The target is a cysteine-rich CPCC domain-containing protein from Stappiaceae, or possibly one domain of it. The site is mostly helical, bordered by loops, and the binder is a nanobody (VHH), numbered sequentially along its chain.

Target sequence: MNRQTACKCCGYNTIGPEGDDSYEICPVCFWEADPVQNANPEFAGGANVPSPDEARRTFSAIGACEPRFLEQVRMPHFTEFPENN

Starting binder: QVQLVESGGGPVEAGGSLRLSCAASGRTDDILAMAWFRQAPGKEREFLSVLLLDTDFTSIADSVKGRFTMSRDPAKITVYLQMNGLKPEDTAVYYCAAKVNVGPGVIRDADAVDDWGQGTQVTVSS

Co-folded model of the target and the binder:
Amino acid sequence: MNRQTACKCCGYNTIGPEGDDSYEICPVCFWEADPVQNANPEFAGGANVPSPDEARRTFSAIGACEPRFLEQVRMPHFTEFPENN
Amino acid sequence: QVQLVESGGGPVEAGGSLRLSCAASGRTDDILAMAWFRQAPGKEREFLSVLLLDTDFTSIADSVKGRFTMSRDPAKITVYLQMNGLKPEDTAVYYCAAKVNVGPGVIRDADAVDDWGQGTQVTVSS
């Protein structure tokens, strides 16, 4: 059984069980799980250019953590929804 | 709460152009994005375009790409939908939408919209 954790940007369960410091890239929004940024919502310029707060706003608007990833992101799979993990 | 007022709709002949406006008022500092939707008779609301207020990034739905463009007034919270090459199939009520909450859902999903305008009718004749 694959137990996924929530991406700090989009909230879908796309990150492996190591979670916040895994450095995995979320396939739904393309946020990279950087432990410093994940712990500090205002911190820009880590593995991701935007801060977590900036990325969440952008995701809420266009479905990607940054506009440049819009053609690479995907819809979440059924099991990635918070209520289905 | 944000209030949204659309204007600029009306009758237009096929092949014509219209520019819709949406003026936002109220707690406009909280707006993350503004969007345009339309609803033809008997159909669900269809997403058309979104603009990010921070960066002026826009995205246009494939169904209207090349004909419709979205922009904003840099001095105020007003967005525009420029519609060119209009067809009878574009006949619909056009709605302005705003997203003010960070959370699950994206503004192109109508269920994730926080505030709607009342709509403006566009009628394209043959």
């Amino acid at each position: 059984m694959n137990r996924q954790t929530a991406c700090k940007c989009c909230g879908y369960n796309t990150i492996g069980p190591e979670g916040d410091d895994s450095y995995e890239i979320c396939p739904v929004c393309f946020w990279e799980a950087d432990p410093v940024q994940n712990a500090n919502p205002e911190f820009a310029g880590g593995a991701n250019v935007p801060s977590p707060d900036e990325a969440r706003r952008t995701f809420s608007a266009i479905g990607a953590c940054e506009p440049r990833f819009l053609e690479q992101v995907r819809m979440p799979h059924f099991t990635e929804f918070p209520e289905n993990n | 709460q944000v209030q949204l007022v659309e204007s600029g709709g009306g009758p237009v002949e096929a092949g014509g152009s219209l520019r819709l406006s949406c003026a936002a008022s109220g707690r406009t500092d909280d707006i993350l994005a503004m969007a345009w939707f339309r609803q033809a008779p008997g159909k669900e609301r269809e997403f058309l375009s979104v603009l990010l207020l921070d960066t002026d990034f826009t995205s246009i739905a494939d169904s209207v790409k090349g004909r419709f463009t979205m922009s904003r007034d840099p001095a105020k919270i007003t967005v525009y939908l420029q519609m060119n090459g209009l067809k009878p199939e574009d006949t619909a009520v056009y709605y302005c939408a705003a997203k003010v909450n960070v959370g699950p859902g994206v503004i192109r999903d109508a269920d994730a919209v926080d505030d709607w305008g009342q709509g403006t009718q566009v009628t394209v004749s043959s």

All structures and binding outcomes here are computed predictions, not measurements.

The starting binder uses all three of its binding loops. In CDR1, L32 and A33 rest on target R57 and A61, respectively. In CDR2, V50, L52 and F57 gather around target I62, with F57 extending to P67 and L70. In CDR3, K99, V102, V106 and I107 lie along target R56, R57 and F59 through G63. Each candidate is made from and compared with the reference, the best design so far, which is initially the starting binder.

## Candidate 1

With K to L at position 99, in CDR3, the predicted bond with the target is weaker than in the reference. K99 packs against target S60, whereas the variant cannot be placed with confidence. Leucine is shorter and uncharged, so lysine's reach or charge may matter beside this polar residue.

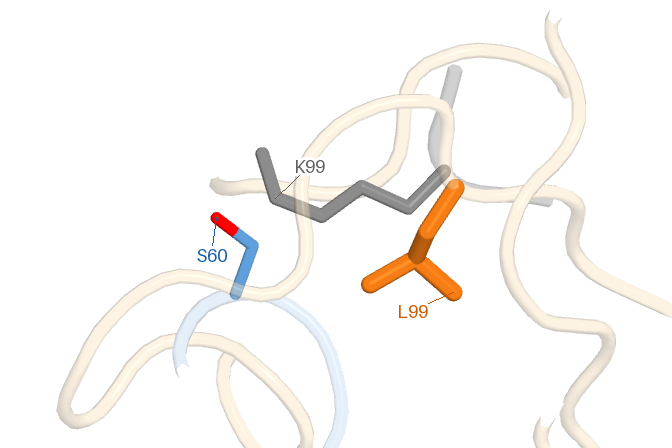
K to L at position 99 near target S60, overlaid on the reference pose, with the old side chain gray, the new one orange and target residues blue. Throughout, dashed lines are the polar contacts of just the one model drawn; the discussion ignores those that don't recur across predictions.

## Candidate 2

Changing I to E at position 31, in CDR1, loosens the modelled grip on the target. I31 has no steady target contact, and the variant has no reliable pose, so contacts cannot explain the loss. An added acid near binder D29 and D30 might disturb the loop.

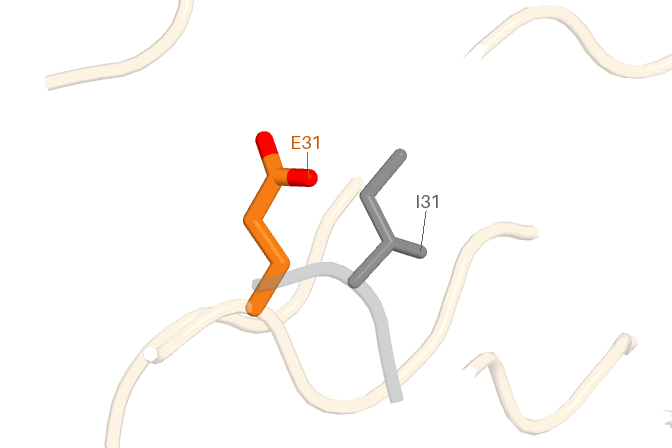
I to E at position 31, with no target residue close enough to draw.

## Candidate 3

The variant with L to F at position 52 and D to W at position 54, both in CDR2, is predicted to perform worse than the reference. L52 packs on target I62, while D54 makes no consistent contact. The new pose is uncertain. Two aromatic rings may crowd the loop, but their effects cannot be separated.

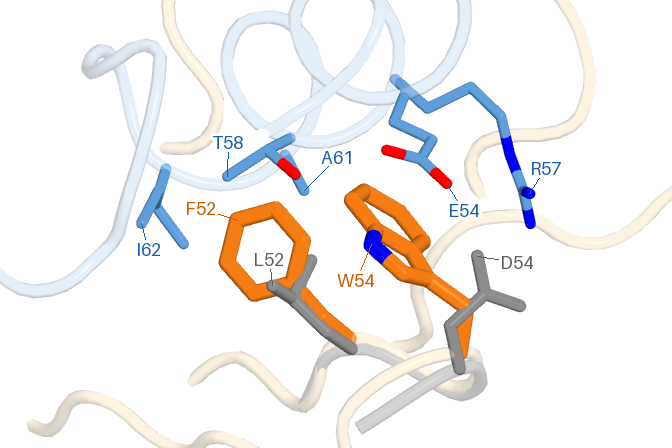
L to F at position 52 and D to W at position 54, overlaid on the reference pose near target E54, R57, T58, A61 and I62.

## Candidate 4

With I to F at position 31, K to S at position 99 and G to A at position 105, predicted binding appears diminished. In the reference, I31 lacks a steady contact, K99 rests on target S60 and G105 grazes it. No dependable pose emerges. Losing lysine could contribute, as in candidate 1, though the other changes may also cost something.

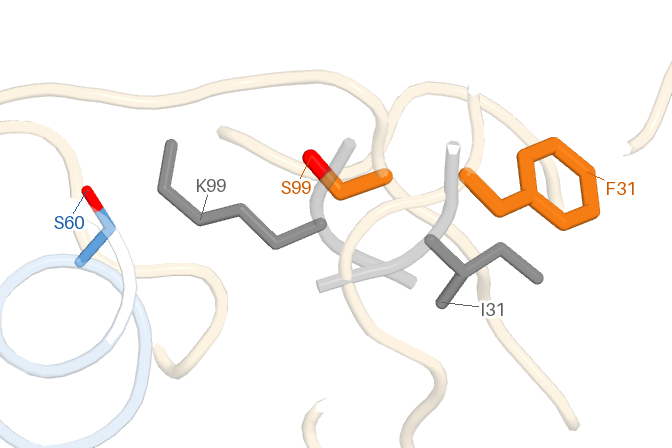
K to S at position 99 and I to F at position 31, with target S60.

## Candidate 5

With G to L at position 103, in CDR3, the computed bond is weaker than in the reference. G103 only brushes target S60, and the leucine variant's placement is unresolved. Glycine permits tight turns and close backbone approach, either of which a branched side chain could obstruct.

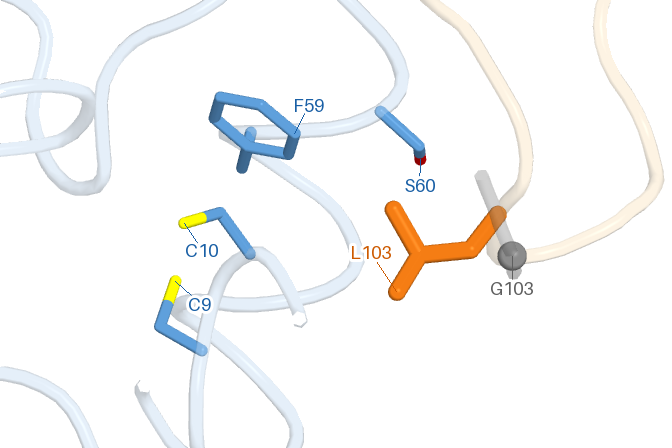
G to L at position 103, with target C9, C10, F59 and S60.

## Candidate 6

Changing V to Y at position 106 and R to N at position 108, both in CDR3, gives a looser predicted grip. V106 sits against target F59, I62 and G63, and R108 lightly touches I62. The variant has no trustworthy pose. Tyrosine may be too large for valine's place, although the loss of arginine is an alternative explanation.

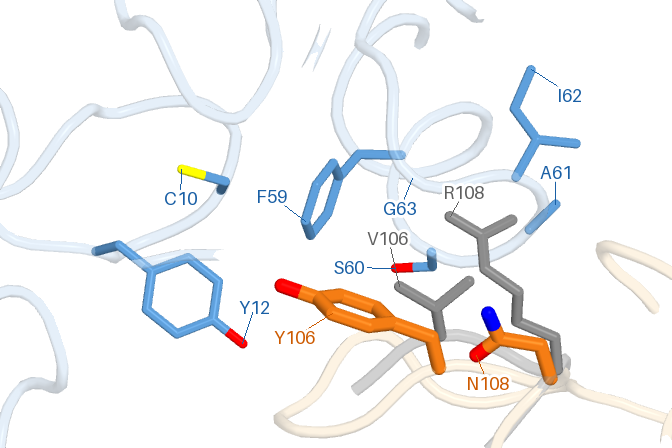
V to Y at position 106 and R to N at position 108, overlaid on the reference pose near target residues including F59, I62 and G63.

## Candidate 7

The variant with A to F at position 33 and D to Y at position 54 performs worse in the prediction. Binder A33 packs on target A61, D54 has no stable partner, and the new arrangement is uncertain. Contact between two alanines suggests little room for a ring, but that change is not isolated.

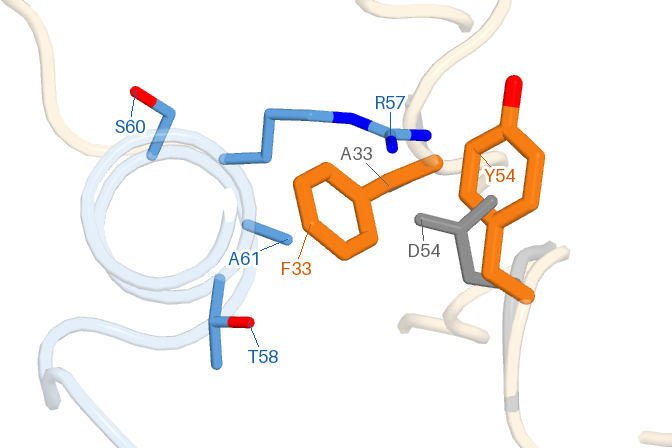
A to F at position 33 and D to Y at position 54, overlaid on the reference pose near target R57, T58, S60 and A61.

## Candidate 8

With A to R at position 33, F to M at position 57 and G to V at position 103, modelled binding appears reduced. In the reference, A33 meets target A61, F57 covers I62, P67 and L70, and G103 skims S60. The variant cannot be positioned reliably. It enlarges two small residues and removes a ring from a hydrophobic patch, any of which could be responsible.

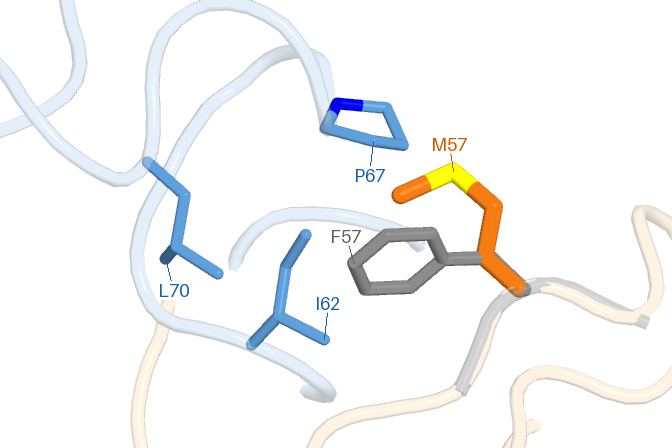
F to M at position 57, overlaid on the reference pose near target I62, P67 and L70.

## Candidate 9

With D to L at position 54, the predicted bond is about as strong as in the reference. Where aspartate has no steady contact, leucine grazes target E54, while binder L52 loses its packing on I62. Position 54 seems peripheral, and a nonpolar side chain offers little to a glutamate. The reference is retained.

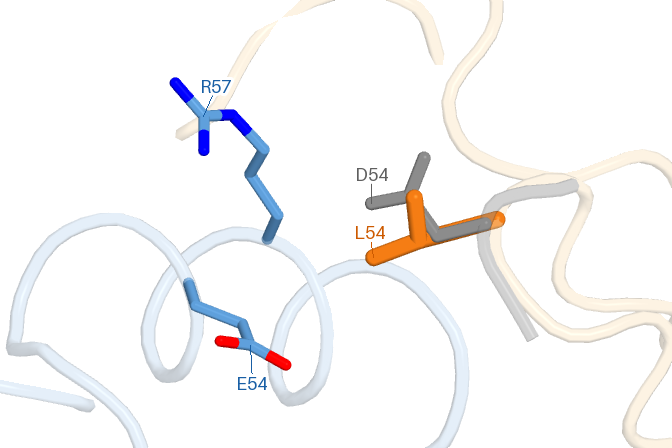
Binder D to L at position 54, with target E54 and R57.

## Candidate 10

Changing K to T at position 99 loosens the expected grip. K99's packing on target S60 gives way to an undetermined pose. Leucine and threonine each lower predicted binding alone, and serine does so alongside other changes. All are shorter than lysine and neutral, suggesting a need for length, charge or both.

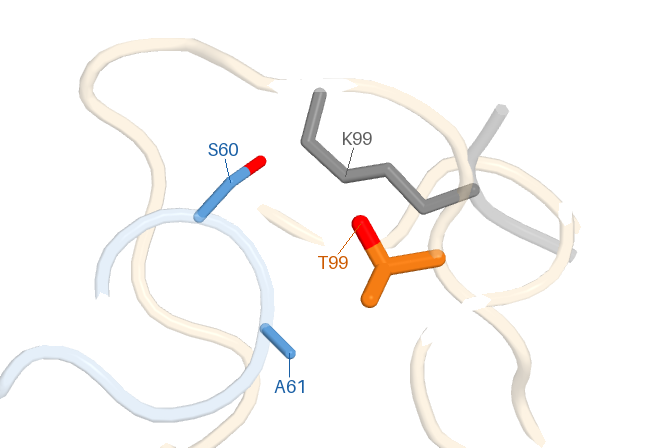
K to T at position 99, with target S60 and A61.

## Candidate 11

The variant with D to Q at position 54, V to S at position 106 and R to M at position 108 is predicted to perform on par with the reference. Binder Q54 just reaches target R57. S106 keeps valine's contact with I62 but not those with F59 and G63, while M108 packs on I62, which arginine only brushes. Binder V102 also loses target R57. Gains and losses may cancel, and the starting binder remains the reference.

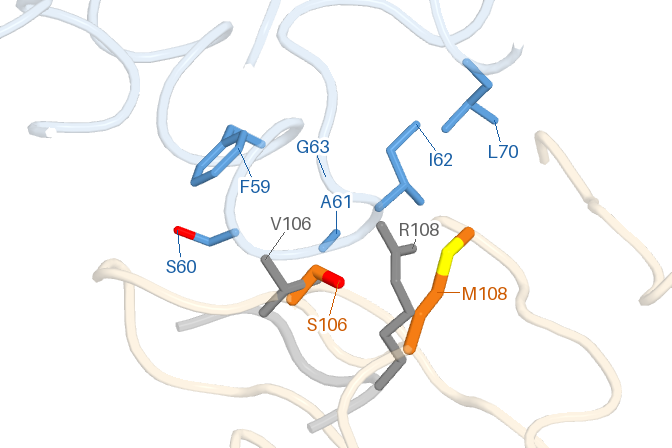
V to S at position 106 and R to M at position 108, with target F59 through G63 and L70.

## Candidate 12

With P to R at position 104, in CDR3, predicted binding appears greatly enhanced. Proline makes no steady contact. Arginine packs on target G11, Y12 and P82, forms a hydrogen bond with Y12 involving the backbone, and makes a salt bridge with E83. Its long aliphatic stem and charged tip suit this mixed surface, and the extended interface probably explains the gain. This candidate becomes the reference.

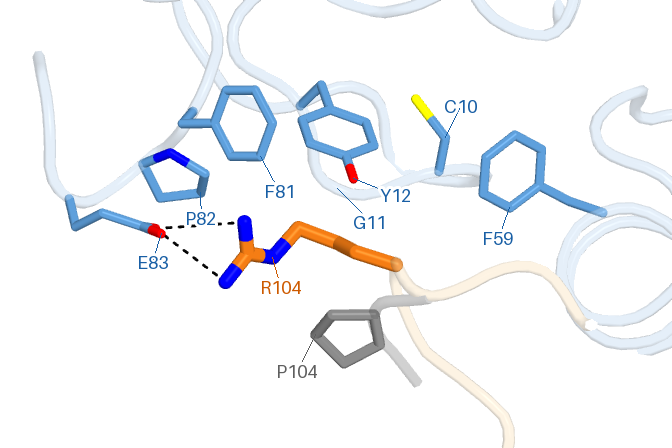
P to R at position 104, with target residues including G11, Y12, P82 and E83.

## Candidate 13

With L to I at position 32 and G to K at position 105, the computed bond is stronger than in the reference. I32 packs on target R57 as leucine does, and K105, like glycine, only grazes S60. Elsewhere, binder L52 gains packing on T58. A subtle reseating is plausible, but the contacts credit neither change individually. Both are carried forward.

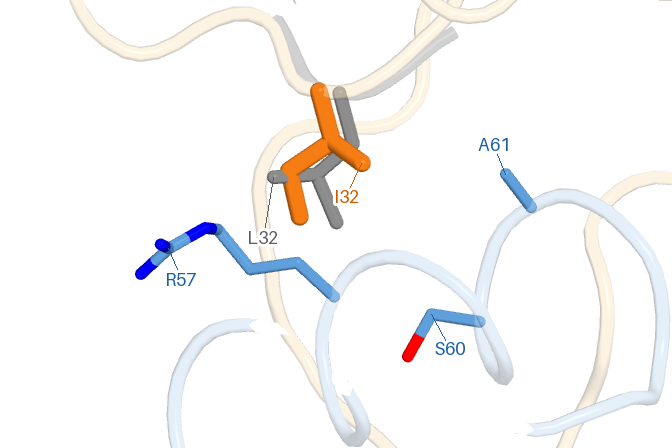
L to I at position 32, with target R57, S60 and A61.

## Candidate 14

Changing I to W at position 32 gives a looser modelled grip. Tryptophan keeps target R57 and adds S60 and A61, and binder V106 also gains A61. However, binder L52 loses T58, A61 and I62. The large ring seems to win local contact by displacing CDR2 from the helix, and I32 is retained.

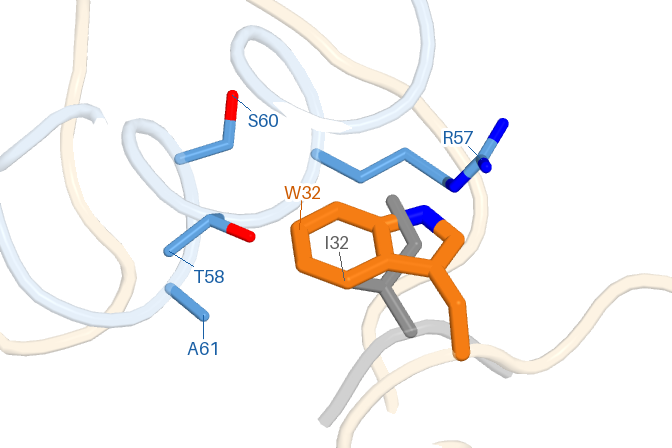
I to W at position 32, with target R57, T58, S60 and A61.

## Candidate 15

The variant with L to M at position 53, N to T at position 101 and I to M at position 107 is predicted to outperform the reference. Position 53 still has no steady contact, and position 101 still skims target S60. M107 preserves isoleucine's packing on A61 and its backbone-to-backbone hydrogen bond with S60. Binder V50 gains I62, while L52 loses T58 and A61. These shifts do not clearly explain the improvement, and all three changes enter the reference together.

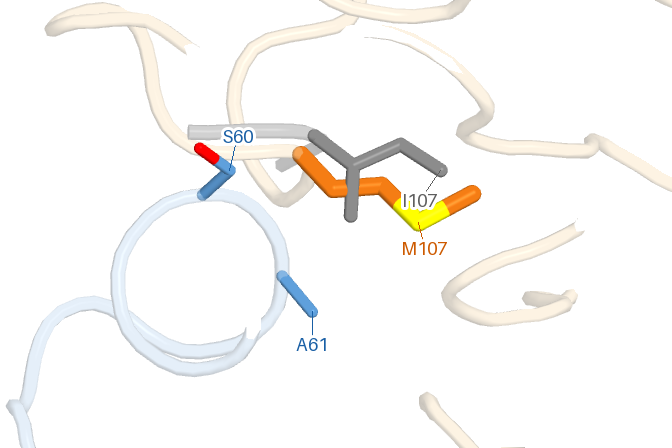
I to M at position 107, with target S60 and A61.

## Candidate 16

With F to L at position 57, S to A at position 59 and R to K at position 108, predicted binding appears sharply diminished. Binder L57 keeps target P67 but loses L70, and A59 lacks serine's light touch on L70. R108's hydrogen bond to the I62 backbone becomes a glancing contact of lysine with A61 and I62.

Elsewhere, binder V50 and L52 lose I62, and V102 loses target R57. L52 gains T58 and A61, and binder D54 forms a salt bridge with target R57, but these evidently do not compensate. Poorer coverage of I62 and L70 is a likely cause, though no single change is isolated.

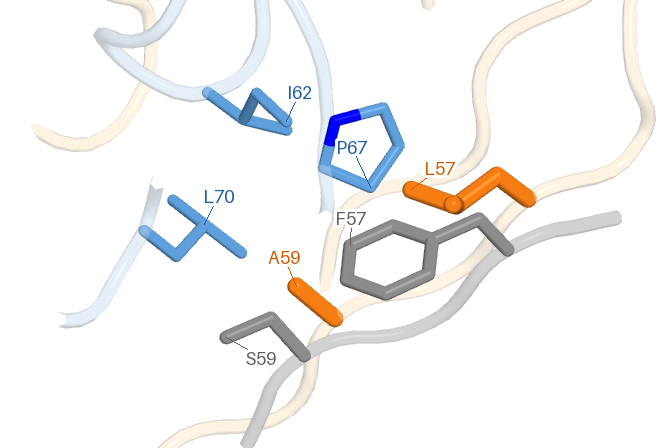
F to L at position 57 and S to A at position 59, with target I62, P67 and L70.

## The resulting design

Candidate 15 is the best overall, with a confidently modelled interface and far better predicted binding than the start. It carries I32, M53, T101, R104, K105 and M107.

Final binder: QVQLVESGGGPVEAGGSLRLSCAASGRTDDIIAMAWFRQAPGKEREFLSVLLMDTDFTSIADSVKGRFTMSRDPAKITVYLQMNGLKPEDTAVYYCAAKVTVGRKVMRDADAVDDWGQGTQVTVSS

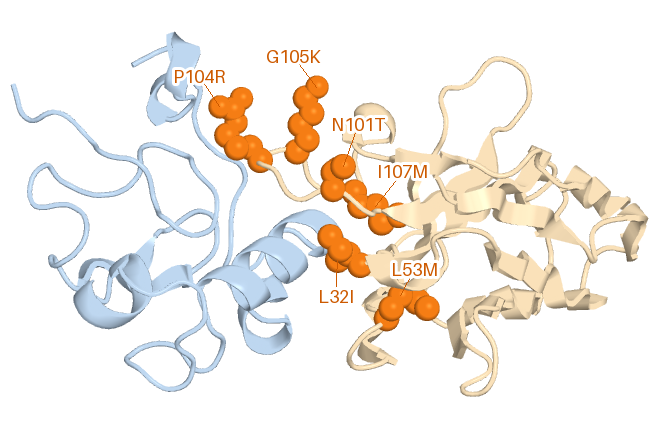
The final complex, with the target pale blue, the binder pale orange and side chains that differ from the start as orange spheres.

The predictions favor a long, positively charged side chain at binder position 104, where arginine spans target G11, Y12 and P82 and pairs with E83. They also favor close CDR3 contact along the helix. K99 and V102 pack on target S60 and on R56 and R57, respectively, while V106 and M107 cover F59 and A61 through G63. The backbones of G103 and M107 hydrogen-bond to S60, and R108 to the I62 backbone.

Around this core, the favored design keeps medium aliphatic residues at binder position 32, against target R57, and at positions 50 and 52, against I62, with an aromatic ring at position 57 over P67 and L70. Position 54 tolerates leucine without predicted benefit.

The clearest things to avoid are short neutral replacements for K99, glutamate at position 31, leucine at position 103 and tryptophan at position 32. Combined changes give weaker grounds for caution about bulky residues at positions 33, 52, 54 and 106, and about giving up F57.